# Fitting an antibody Fv to a bacterial nucleotidyltransferase family protein

The target was a bacterial protein of the nucleotidyltransferase family, possibly a single domain of it. Its binding site combined a C-terminal helix and tail with a short strand and a loop near the N-terminus.

Target sequence: MRYLFIGKSGAILLGFPDTTQDADLFVEKDAANARALVHALRSLGFRLTGTEAEEIERGKDFVQLRNGPFDLDLVFAPDGIERFEDAWRRRVMVEGFPVCHLDDIIASKEAARRAKDLESLPRLRAFRDYWRSHRREP

Starting antibody Fv: VH: EVQLQQSGAELVRPGASVKLSCTTSGFSLTLSFIHWVKQRPEQGLEWIGRLDPEDGETKYDPKFQGKATITVDTSSNTAYLHLSSLTSEDTAVYYCDGERLYGFFDYWGPGTSVTVSS VL: DIVMTQSPSSLTVTTGEKVTMTCKSSQSLLHKKLKGNVLTWYQQKPGQSPKLLIYWGVLRKSGVPDRFTGSGSGTDFTLSISGVQAEDLAVYYCQNYYVDPLTFGAGTKLELK

Predicted structure:
């Protein structure tokens, strides 16, 4: 099963100074992968409705799960990322967890342009710029 | 899964030079910096400097300018700390530290003991 | 260079007590755009390499127990341990991670009675 942490939870895993109890996953759109995901979510305690399981199995672009041990967003086609394989090659491993590269997280928020994305982007860009500058800017 | 392995203890005479090695394993090309830290017996930690393995750029604490040189061989995932003109003040444990991309000193090596004595 | 001053130099406590130690920087470590203080705390147990405990002044590294709390801002920072345990016997260092050189404090040694 292939997936990548993305969004706020992905940025936090990379070291972004924030907190969340939610998870955001970019999931490879593949029938076997989706079936494995449904099975895994049920074993973790998510109470998937028949509709939710079907949406996951067909790879609906965005599925929100709120009836489990934590809030979980599944994204099969995030804006700003052309192919899962490209993001997969750029992934960053953090303590065994696969995470989208920070550039991909930022690109997806830039493309989505929702109010919450616009609010979070300045700090995310500052985080990226801080590390790129080798901490030379005040 | 990322691990740092350091070369063995060194016993050297004053005035000599020594080259310490630090081999990284279990990480991708995303390691941003290699740092070196000195700890004298029964004393605190001193940051020596860092190297960016991507472009070879180094930064040193001014106290170590001319004493320490940090280099890397990316084909072997090995960083080096060269210490010149050794004195008793250089007797210490030297740690290499891996800074993950967007991370901090996440990975510490086990340290290499250098003893400078006549 | 940013000078990092830790106090006290040592503490002796009984298990179960709350411990507080301080770290003061000669310049602000607050990154205004990131809204975070670029300061780290490390634990070094006897005979071991240091371990990262706290980054951004307040965030615990994965696997660090909840009893460890980083706080403070600007130039004044605190590491607290609620309910000290025997395995917490160590020297604790703060480090300026804001600008080069990345200077350390002299450390606070935690001992048990």
């Amino acid at each position: 099963m292939r997936y990548l942490f993305i969004g706020k939870s992905g940025a936090i895993l990379l070291g972004f100074p924030d907190t969340t109890q939610d998870a955001d996953l970019f999931v490879e759109k593949d029938a076997a992968n989706a079936r494995a995901l449904v099975h895994a979510l049920r074993s973790l305690g998510f109470r998937l409705t028949g509709t939710e399981a079907e949406e996951i199995e067909r790879g609906k672009d965005f599925v929100q799960l709120r009836n489990g041990p934590f809030d979980l967003d599944l994204v099969f086609a995030p804006d700003g990322i052309e192919r899962f394989e490209d993001a997969w090659r750029r992934r960053v491993m953090v303590e065994g967890f696969p995470v989208c590269h920070l550039d991909d997280i930022i690109a997806s928020k830039e493309a989505a342009r929702r109010a919450k994305d616009l609010e979070s982007l300045p700090r995310l860009r500052a985080f990226r710029d801080y590390w790129r500058s080798h901490r030379r800017e005040p | 899964e990322v691990q740092l392995q350091q070369s063995g203890a060194e016993l050297v005479r004053p005035g000599a030079s020594v080259k310490l090695s630090c081999t990284t394993s279990g990480f991708s090309l995303t390691l941003s910096f290699i740092h070196w830290v000195k700890q004298r017996p029964e004393q605190g930690l001193e940051w020596i400097g860092r190297l960016d393995p991507e472009d070879g750029e180094t930064k040193y604490d001014p106290k170590f300018q001319g004493k320490a040189t940090i280099t890397v061989d990316t084909s072997s995932n090995t960083a080096y700390l060269h210490l010149s003109s050794l004195t008793s003040e250089d007797t210490a444990v030297y740690y290499c530290d891996g800074e993950r991309l967007y991370g901090f000193f996440d990975y510490w090596g086990p340290g290499t003991s250098v003893t400078v004595s006549s | 260079d940013i000078v990092m001053t830790q106090s006290p130099s040592s503490l002796t406590v009984t298990t179960g007590e709350k411990v507080t130690m301080t770290c003061k920087s000669s310049q602000s470590l607050l990154h205004k755009k990131l809204k975070g203080n670029v300061l780290t705390w490390y634990q070094q147990k006897p005979g071991q390499s240091p371990k990262l405990l706290i980054y951004w002044g307040v965030l615990r590294k994965s696997g660090v127990p909840d009893r460890f709390t980083g706080s403070g801002s600007g130039t004044d920072f605190t590491l607290s341990i609620s309910g000290v345990q025997a395995e917490d016997l160590a020297v604790y260092y703060c480090q300026n991670y804001y600008v080069d050189p990345l200077t350390f404090g002299a450390g606070t040694k935690l001992e048990l009675k």

Residues are numbered sequentially along each chain, without an antibody numbering scheme. Nothing was measured experimentally: all structures and binding effects were computational predictions. Each mutant was made from, and compared with, the best design so far, called the current lead.

## CDR-H3 and the surrounding loops

The first mutant combined heavy-chain F104->D with light-chain L59->D and was predicted to bind far worse than the starting design. In CDR-H3, F104 had rested against target W131, while L59 in CDR-L2 had lain on target P17. The mutant could not be placed reliably on the target. Both mutations put a charge against a nonpolar ring, a plausible cost, but their effects could not be separated.

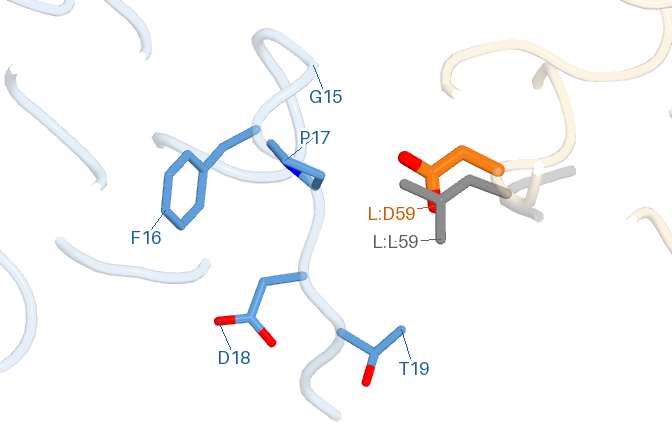
Light-chain L59->D is overlaid on the earlier pose near target G15, P17 and D18, with the old side chain gray, the new one orange and the target blue. Only one of the repeated predictions is pictured each time, with dashes for its possible hydrogen bonds; some don't hold up in repeat predictions, and the text doesn't count them.

Heavy-chain E57->P with light-chain L59->P worsened predicted binding. E57 in CDR-H2 had formed a salt bridge with target R136, and L59 had covered target P17. No dependable pose emerged. Proline cannot form a salt bridge and restricts the backbone, so either loop might have suffered.

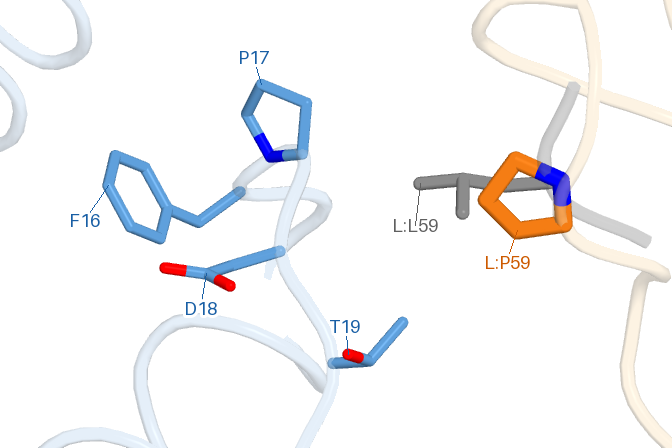
Light-chain L59->P is shown near target F16, P17 and D18.

With light-chain K33->W and Y97->E, modelled binding went down. K33 in CDR-L1 had only grazed target R123 and A126, and Y97 in CDR-L3 had brushed target Y130 and R135. The mutant's placement was uncertain, and such faint contacts did not explain the loss.

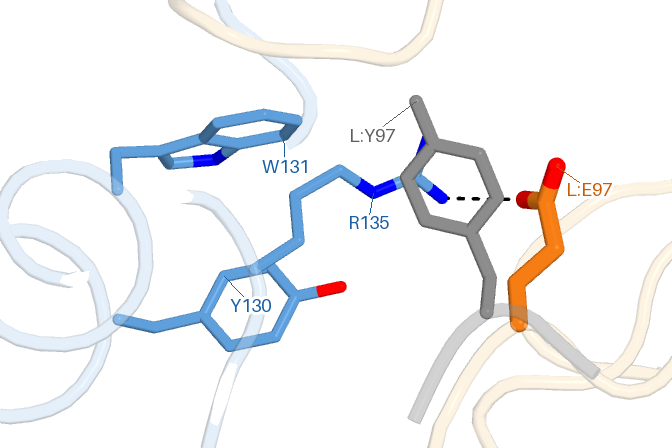
Light-chain Y97->E is shown beside target Y130, W131 and R135.

When light-chain Y98->A was assessed alone, the binder fell far below the current lead in the predictions. This CDR-L3 tyrosine had scarcely reached target R135, yet cutting it back left no reliable pose. Its bulk may have supported the antibody's own loops, a role that target contacts would not reveal.

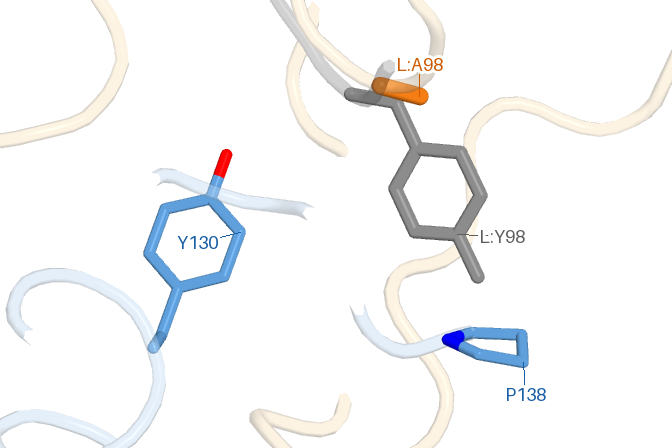
Light-chain Y98->A is overlaid on the earlier pose near target Y130 and P138.

Once heavy-chain F104->V was in the sequence, expected affinity was lower. The phenylalanine had lain against target W131, whereas the valine mutant found no convincing pose. Valine is also hydrophobic but is short and branches next to the backbone, which suggested that reach or shape mattered here too.

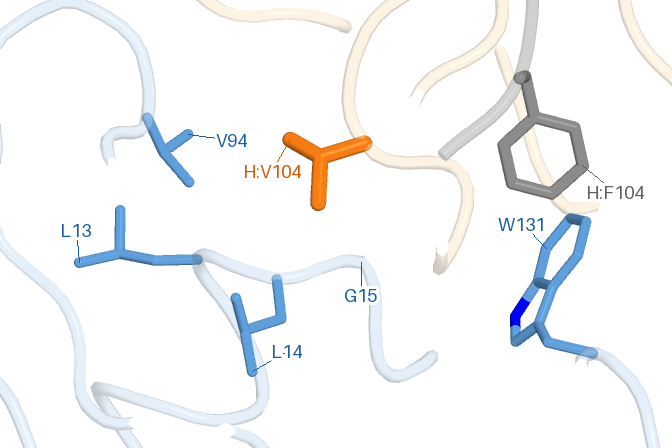
Heavy-chain F104->V is overlaid on the earlier pose near target L14, G15, V94 and W131.

## Around target L14, G15 and W131

The mutant carrying heavy-chain R50->T and light-chain Y55->F was predicted to perform on par with the current lead. Threonine removed a positive CDR-H2 charge from beside target R135 and made no lasting contact itself. Framework residue Y55 had pressed against target G15, which phenylalanine only skimmed. Elsewhere, heavy-chain F33 gained target W131 and light-chain W56 gained target Y130. Small gains and losses may have cancelled, and the starting design remained the lead.

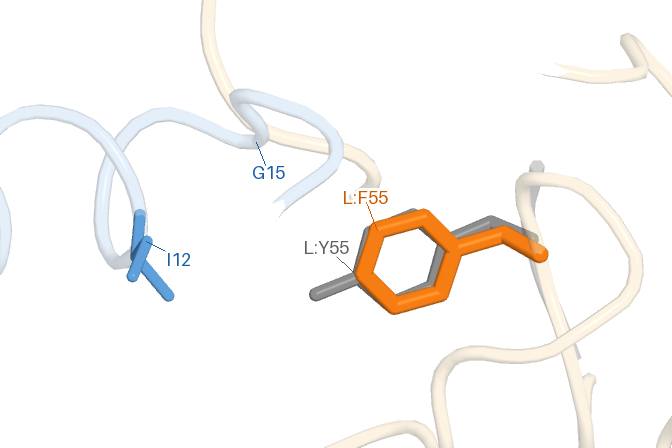
Light-chain Y55->F is shown near target I12 and G15.

Heavy-chain G103->V improved predicted binding. This CDR-H3 glycine had hardly touched target L14 and W131, but valine settled against L14. A small hydrophobic side chain probably filled space beside the leucine, and it may also have stiffened the loop. This mutant became the current lead.

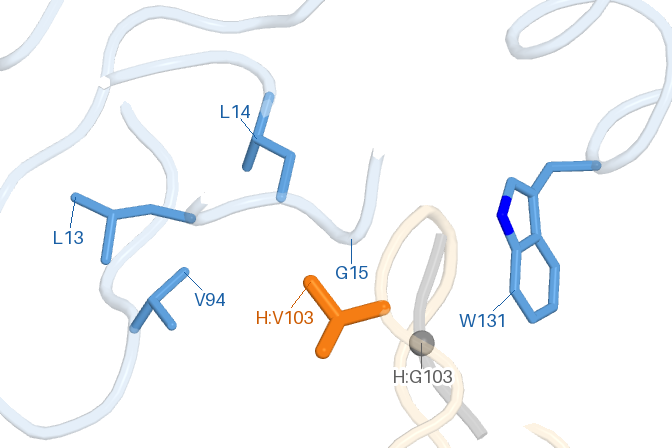
Heavy-chain G103->V is shown among target L13, L14, V94 and W131.

With heavy-chain D52->E and light-chain Y55->A, computed binding dropped sharply. D52 in CDR-H2 had hydrogen-bonded to target H134, while Y55 now only grazed target G15. No trustworthy pose remained. The longer acid may have misplaced the hydrogen bond, or losing the aromatic ring may have left a cavity, but neither mutation was tested alone.

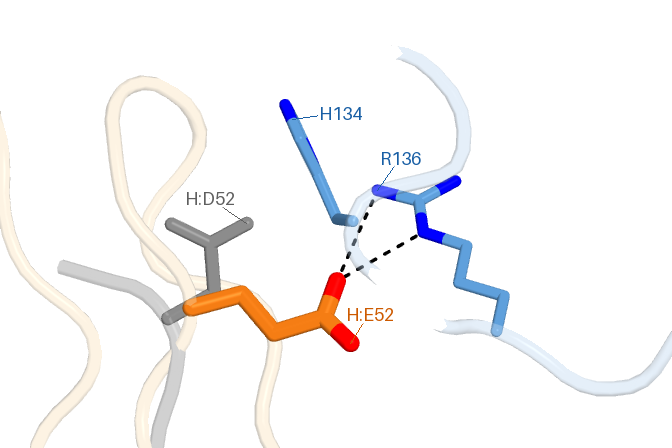
Heavy-chain D52->E is shown near target H134 and R136.

Heavy-chain L31->E together with F104->M gave a binder predicted to outperform the current lead. Position 31 in CDR-H1 had no stable target contact before or after. F104 had leaned on target W131, whereas methionine lay against target G15, Y130 and W131 and formed a backbone-to-backbone hydrogen bond with target L14. Nearby, heavy-chain Y102 gained a hydrogen bond to target R132, and heavy-chain F105 gained packing on target L14 and G15.

Heavy-chain R50 also ceased to sit close to target R135, while heavy-chain F33 lost target H134 and light-chain H31 lost target Y130. Long, flexible methionine may have let CDR-H3 seat more closely, although a contribution from E31 could not be excluded. Both mutations were carried forward.

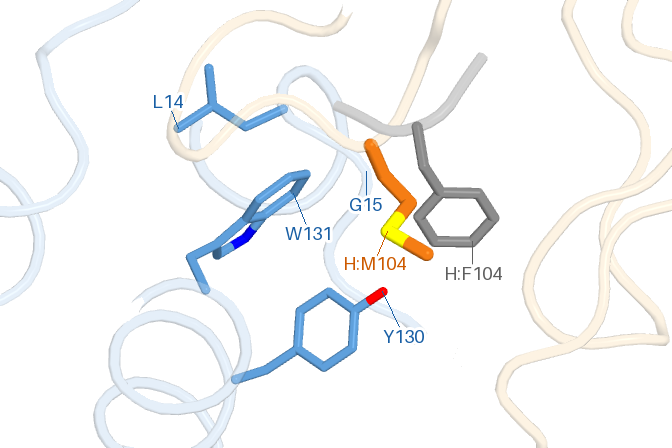
Heavy-chain F104->M is shown with target L14, G15, Y130 and W131.

After heavy-chain M104->F and F105->M, expected affinity was much lower. M104 had made the contacts just described, and F105 had covered target L14, G15 and V94. The pose shifted, and neither replacement held a steady contact. Heavy-chain Y102 lost target H101, L102 and R128, and new contacts, including heavy-chain L101 with target L14 and heavy-chain V103 with target F127, did not make up the difference. The exchange preserved the amino acid composition, so the placement of the ring and the flexible chain evidently mattered.

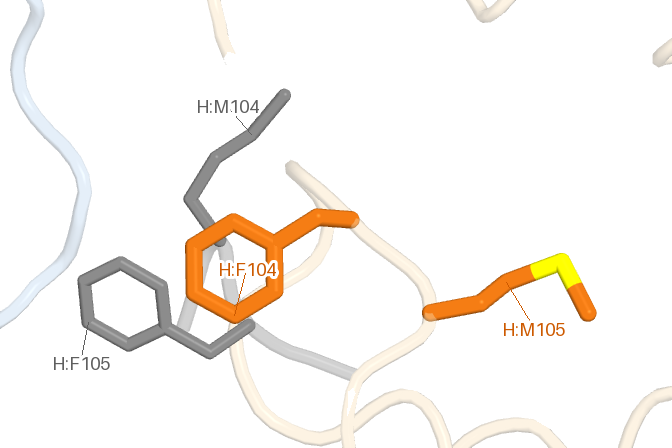
Heavy-chain M104->F and F105->M are shown with the old binder overlaid on the new pose, with no target residue close enough to be drawn.

## The target's C-terminal helix and tail

The light-chain Y97->N mutant was predicted to bind about as well as the current lead. Asparagine retained the backbone hydrogen bond that Y97 now made with target Y130 and added hydrogen bonds to target R135. New polar contacts may only repay the cost of displacing water, which could explain the tie. The mutation was not kept.

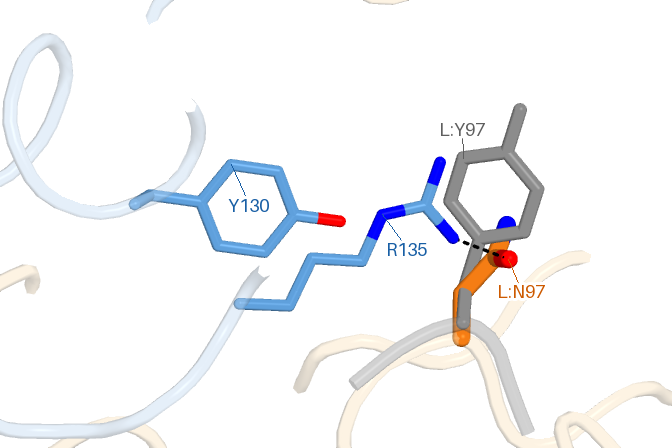
Light-chain Y97->N is shown beside target Y130 and R135.

Light-chain L34->I with D100->E strengthened modelled binding. In CDR-L1, isoleucine preserved the leucine's packing on target P17, A126 and F127 and its backbone hydrogen bond to target R123. In CDR-L3, D100 had just brushed target H134 and R135, whereas glutamate lay along R135 and formed a backbone-to-backbone hydrogen bond with it. Heavy-chain E57 regained its salt bridge to target R136, although the like-charged heavy-chain R50 also came near that arginine. Closer engagement of the tail was a plausible cause, but neither mutation was isolated. Both entered the current lead.

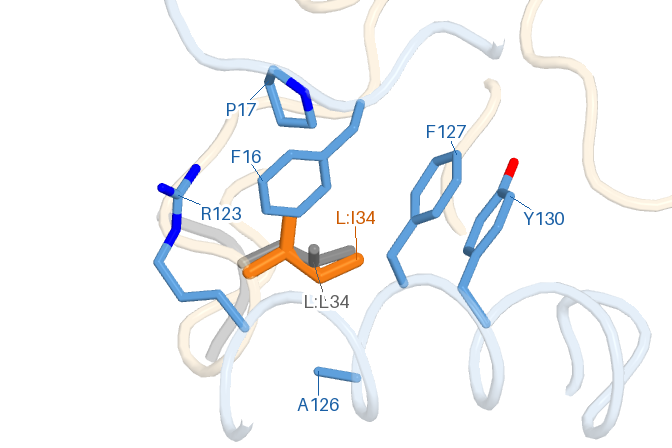
Light-chain L34->I is shown among target P17, R123, A126 and F127.

## The edges of the interface

With heavy-chain E57->D, predicted binding stayed put. The shorter acid lost the salt bridge to target R136 and found no lasting replacement. That bridge was therefore probably worth little, as is common for charge pairs open to water. The lead kept E57.

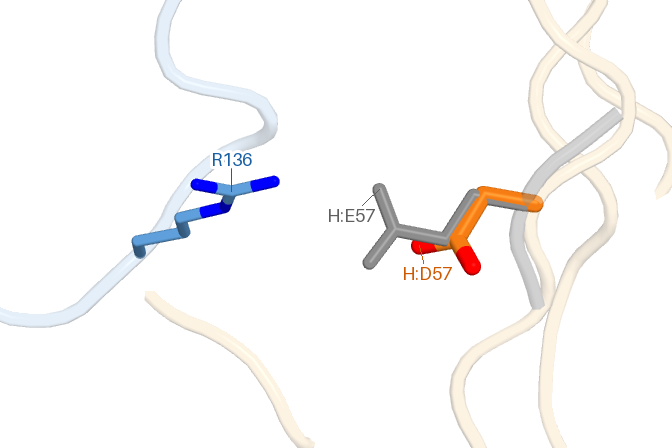
Heavy-chain E57->D is shown near target R136.

The mutant with heavy-chain L101->P and light-chain S62->T underperformed the current lead in the predictions. L101 in CDR-H3 had rested on target W131, which proline only grazed. In CDR-L2, threonine maintained the serine's hydrogen bond to target E95. Lost packing or a constrained CDR-H3 backbone seemed the likelier cause, though threonine was not tested separately.

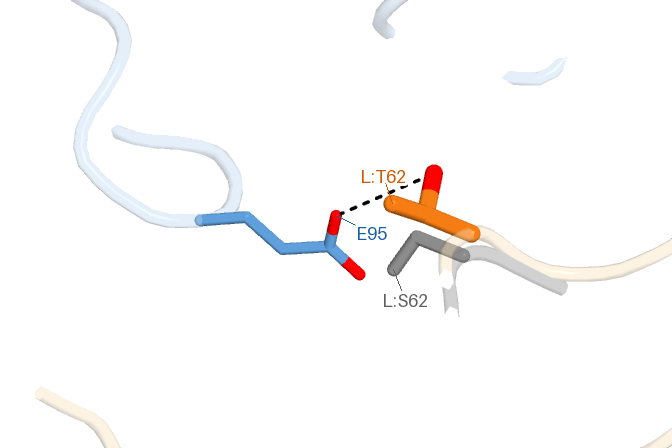
Light-chain S62->T is shown beside target E95.

Once heavy-chain E57->D and light-chain Y98->L were combined, expected affinity was essentially unchanged. The salt bridge to target R136 again disappeared. Y98 had lightly touched target Y130, R135 and P138, while leucine nestled against P138. Since the aspartate alone had been neutral, leucine appeared to be tolerated. Set beside the earlier alanine mutant, this suggested that position 98 needed bulk more than aromaticity. Neither mutation was kept.

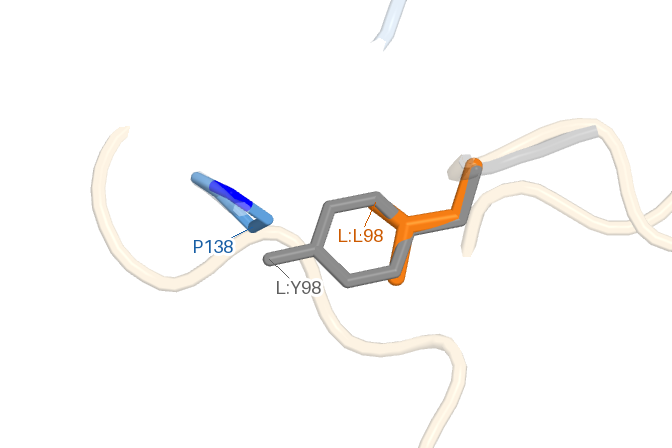
Light-chain Y98->L is shown near target P138.

## What the target wanted from a binder

The best design carried heavy-chain L31->E, G103->V and F104->M with light-chain L34->I and D100->E. It was predicted to bind far better than the start, with a confidently modelled interface.

Final sequence: VH: EVQLQQSGAELVRPGASVKLSCTTSGFSLTESFIHWVKQRPEQGLEWIGRLDPEDGETKYDPKFQGKATITVDTSSNTAYLHLSSLTSEDTAVYYCDGERLYVMFDYWGPGTSVTVSS VL: DIVMTQSPSSLTVTTGEKVTMTCKSSQSLLHKKIKGNVLTWYQQKPGQSPKLLIYWGVLRKSGVPDRFTGSGSGTDFTLSISGVQAEDLAVYYCQNYYVEPLTFGAGTKLELK

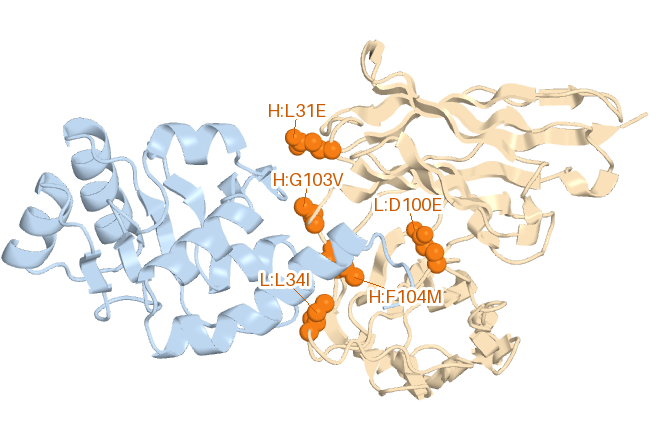
The final complex is shown with the target pale blue, the binder pale orange and side chains that differ from the start as orange spheres.

The predictions favored a closely fitted, hydrophobic CDR-H3 over target L14, G15, V94 and W131. On the heavy chain, that meant leucine at 101, tyrosine at 102, flexible methionine at 104 and aromatic phenylalanine at 105. Valine was preferred to glycine at 103, although its contact with target L14 was not a steady feature of the final model. On the light chain, aliphatic I34 and L59 and aromatic W56 covered target P17, with I34 and W56 also reaching target F127.

Polar partners surrounded this core in the favored design. Heavy-chain E99 and light-chain E100 engaged target R135, heavy-chain D52 hydrogen-bonded to target H134, and light-chain K61 and S62 met target E95. The salt bridge to target R136 appeared dispensable, and extra hydrogen bonds from light-chain 97 brought no predicted gain.

The predictions argued against valine at heavy-chain 104, alanine at light-chain 98 and swapping the side chains at heavy-chain 104 and 105. From paired mutations only, they also cautioned against acids on the nonpolar patches, prolines in the contacting loops, and lengthening heavy-chain D52 while removing the ring of light-chain Y55.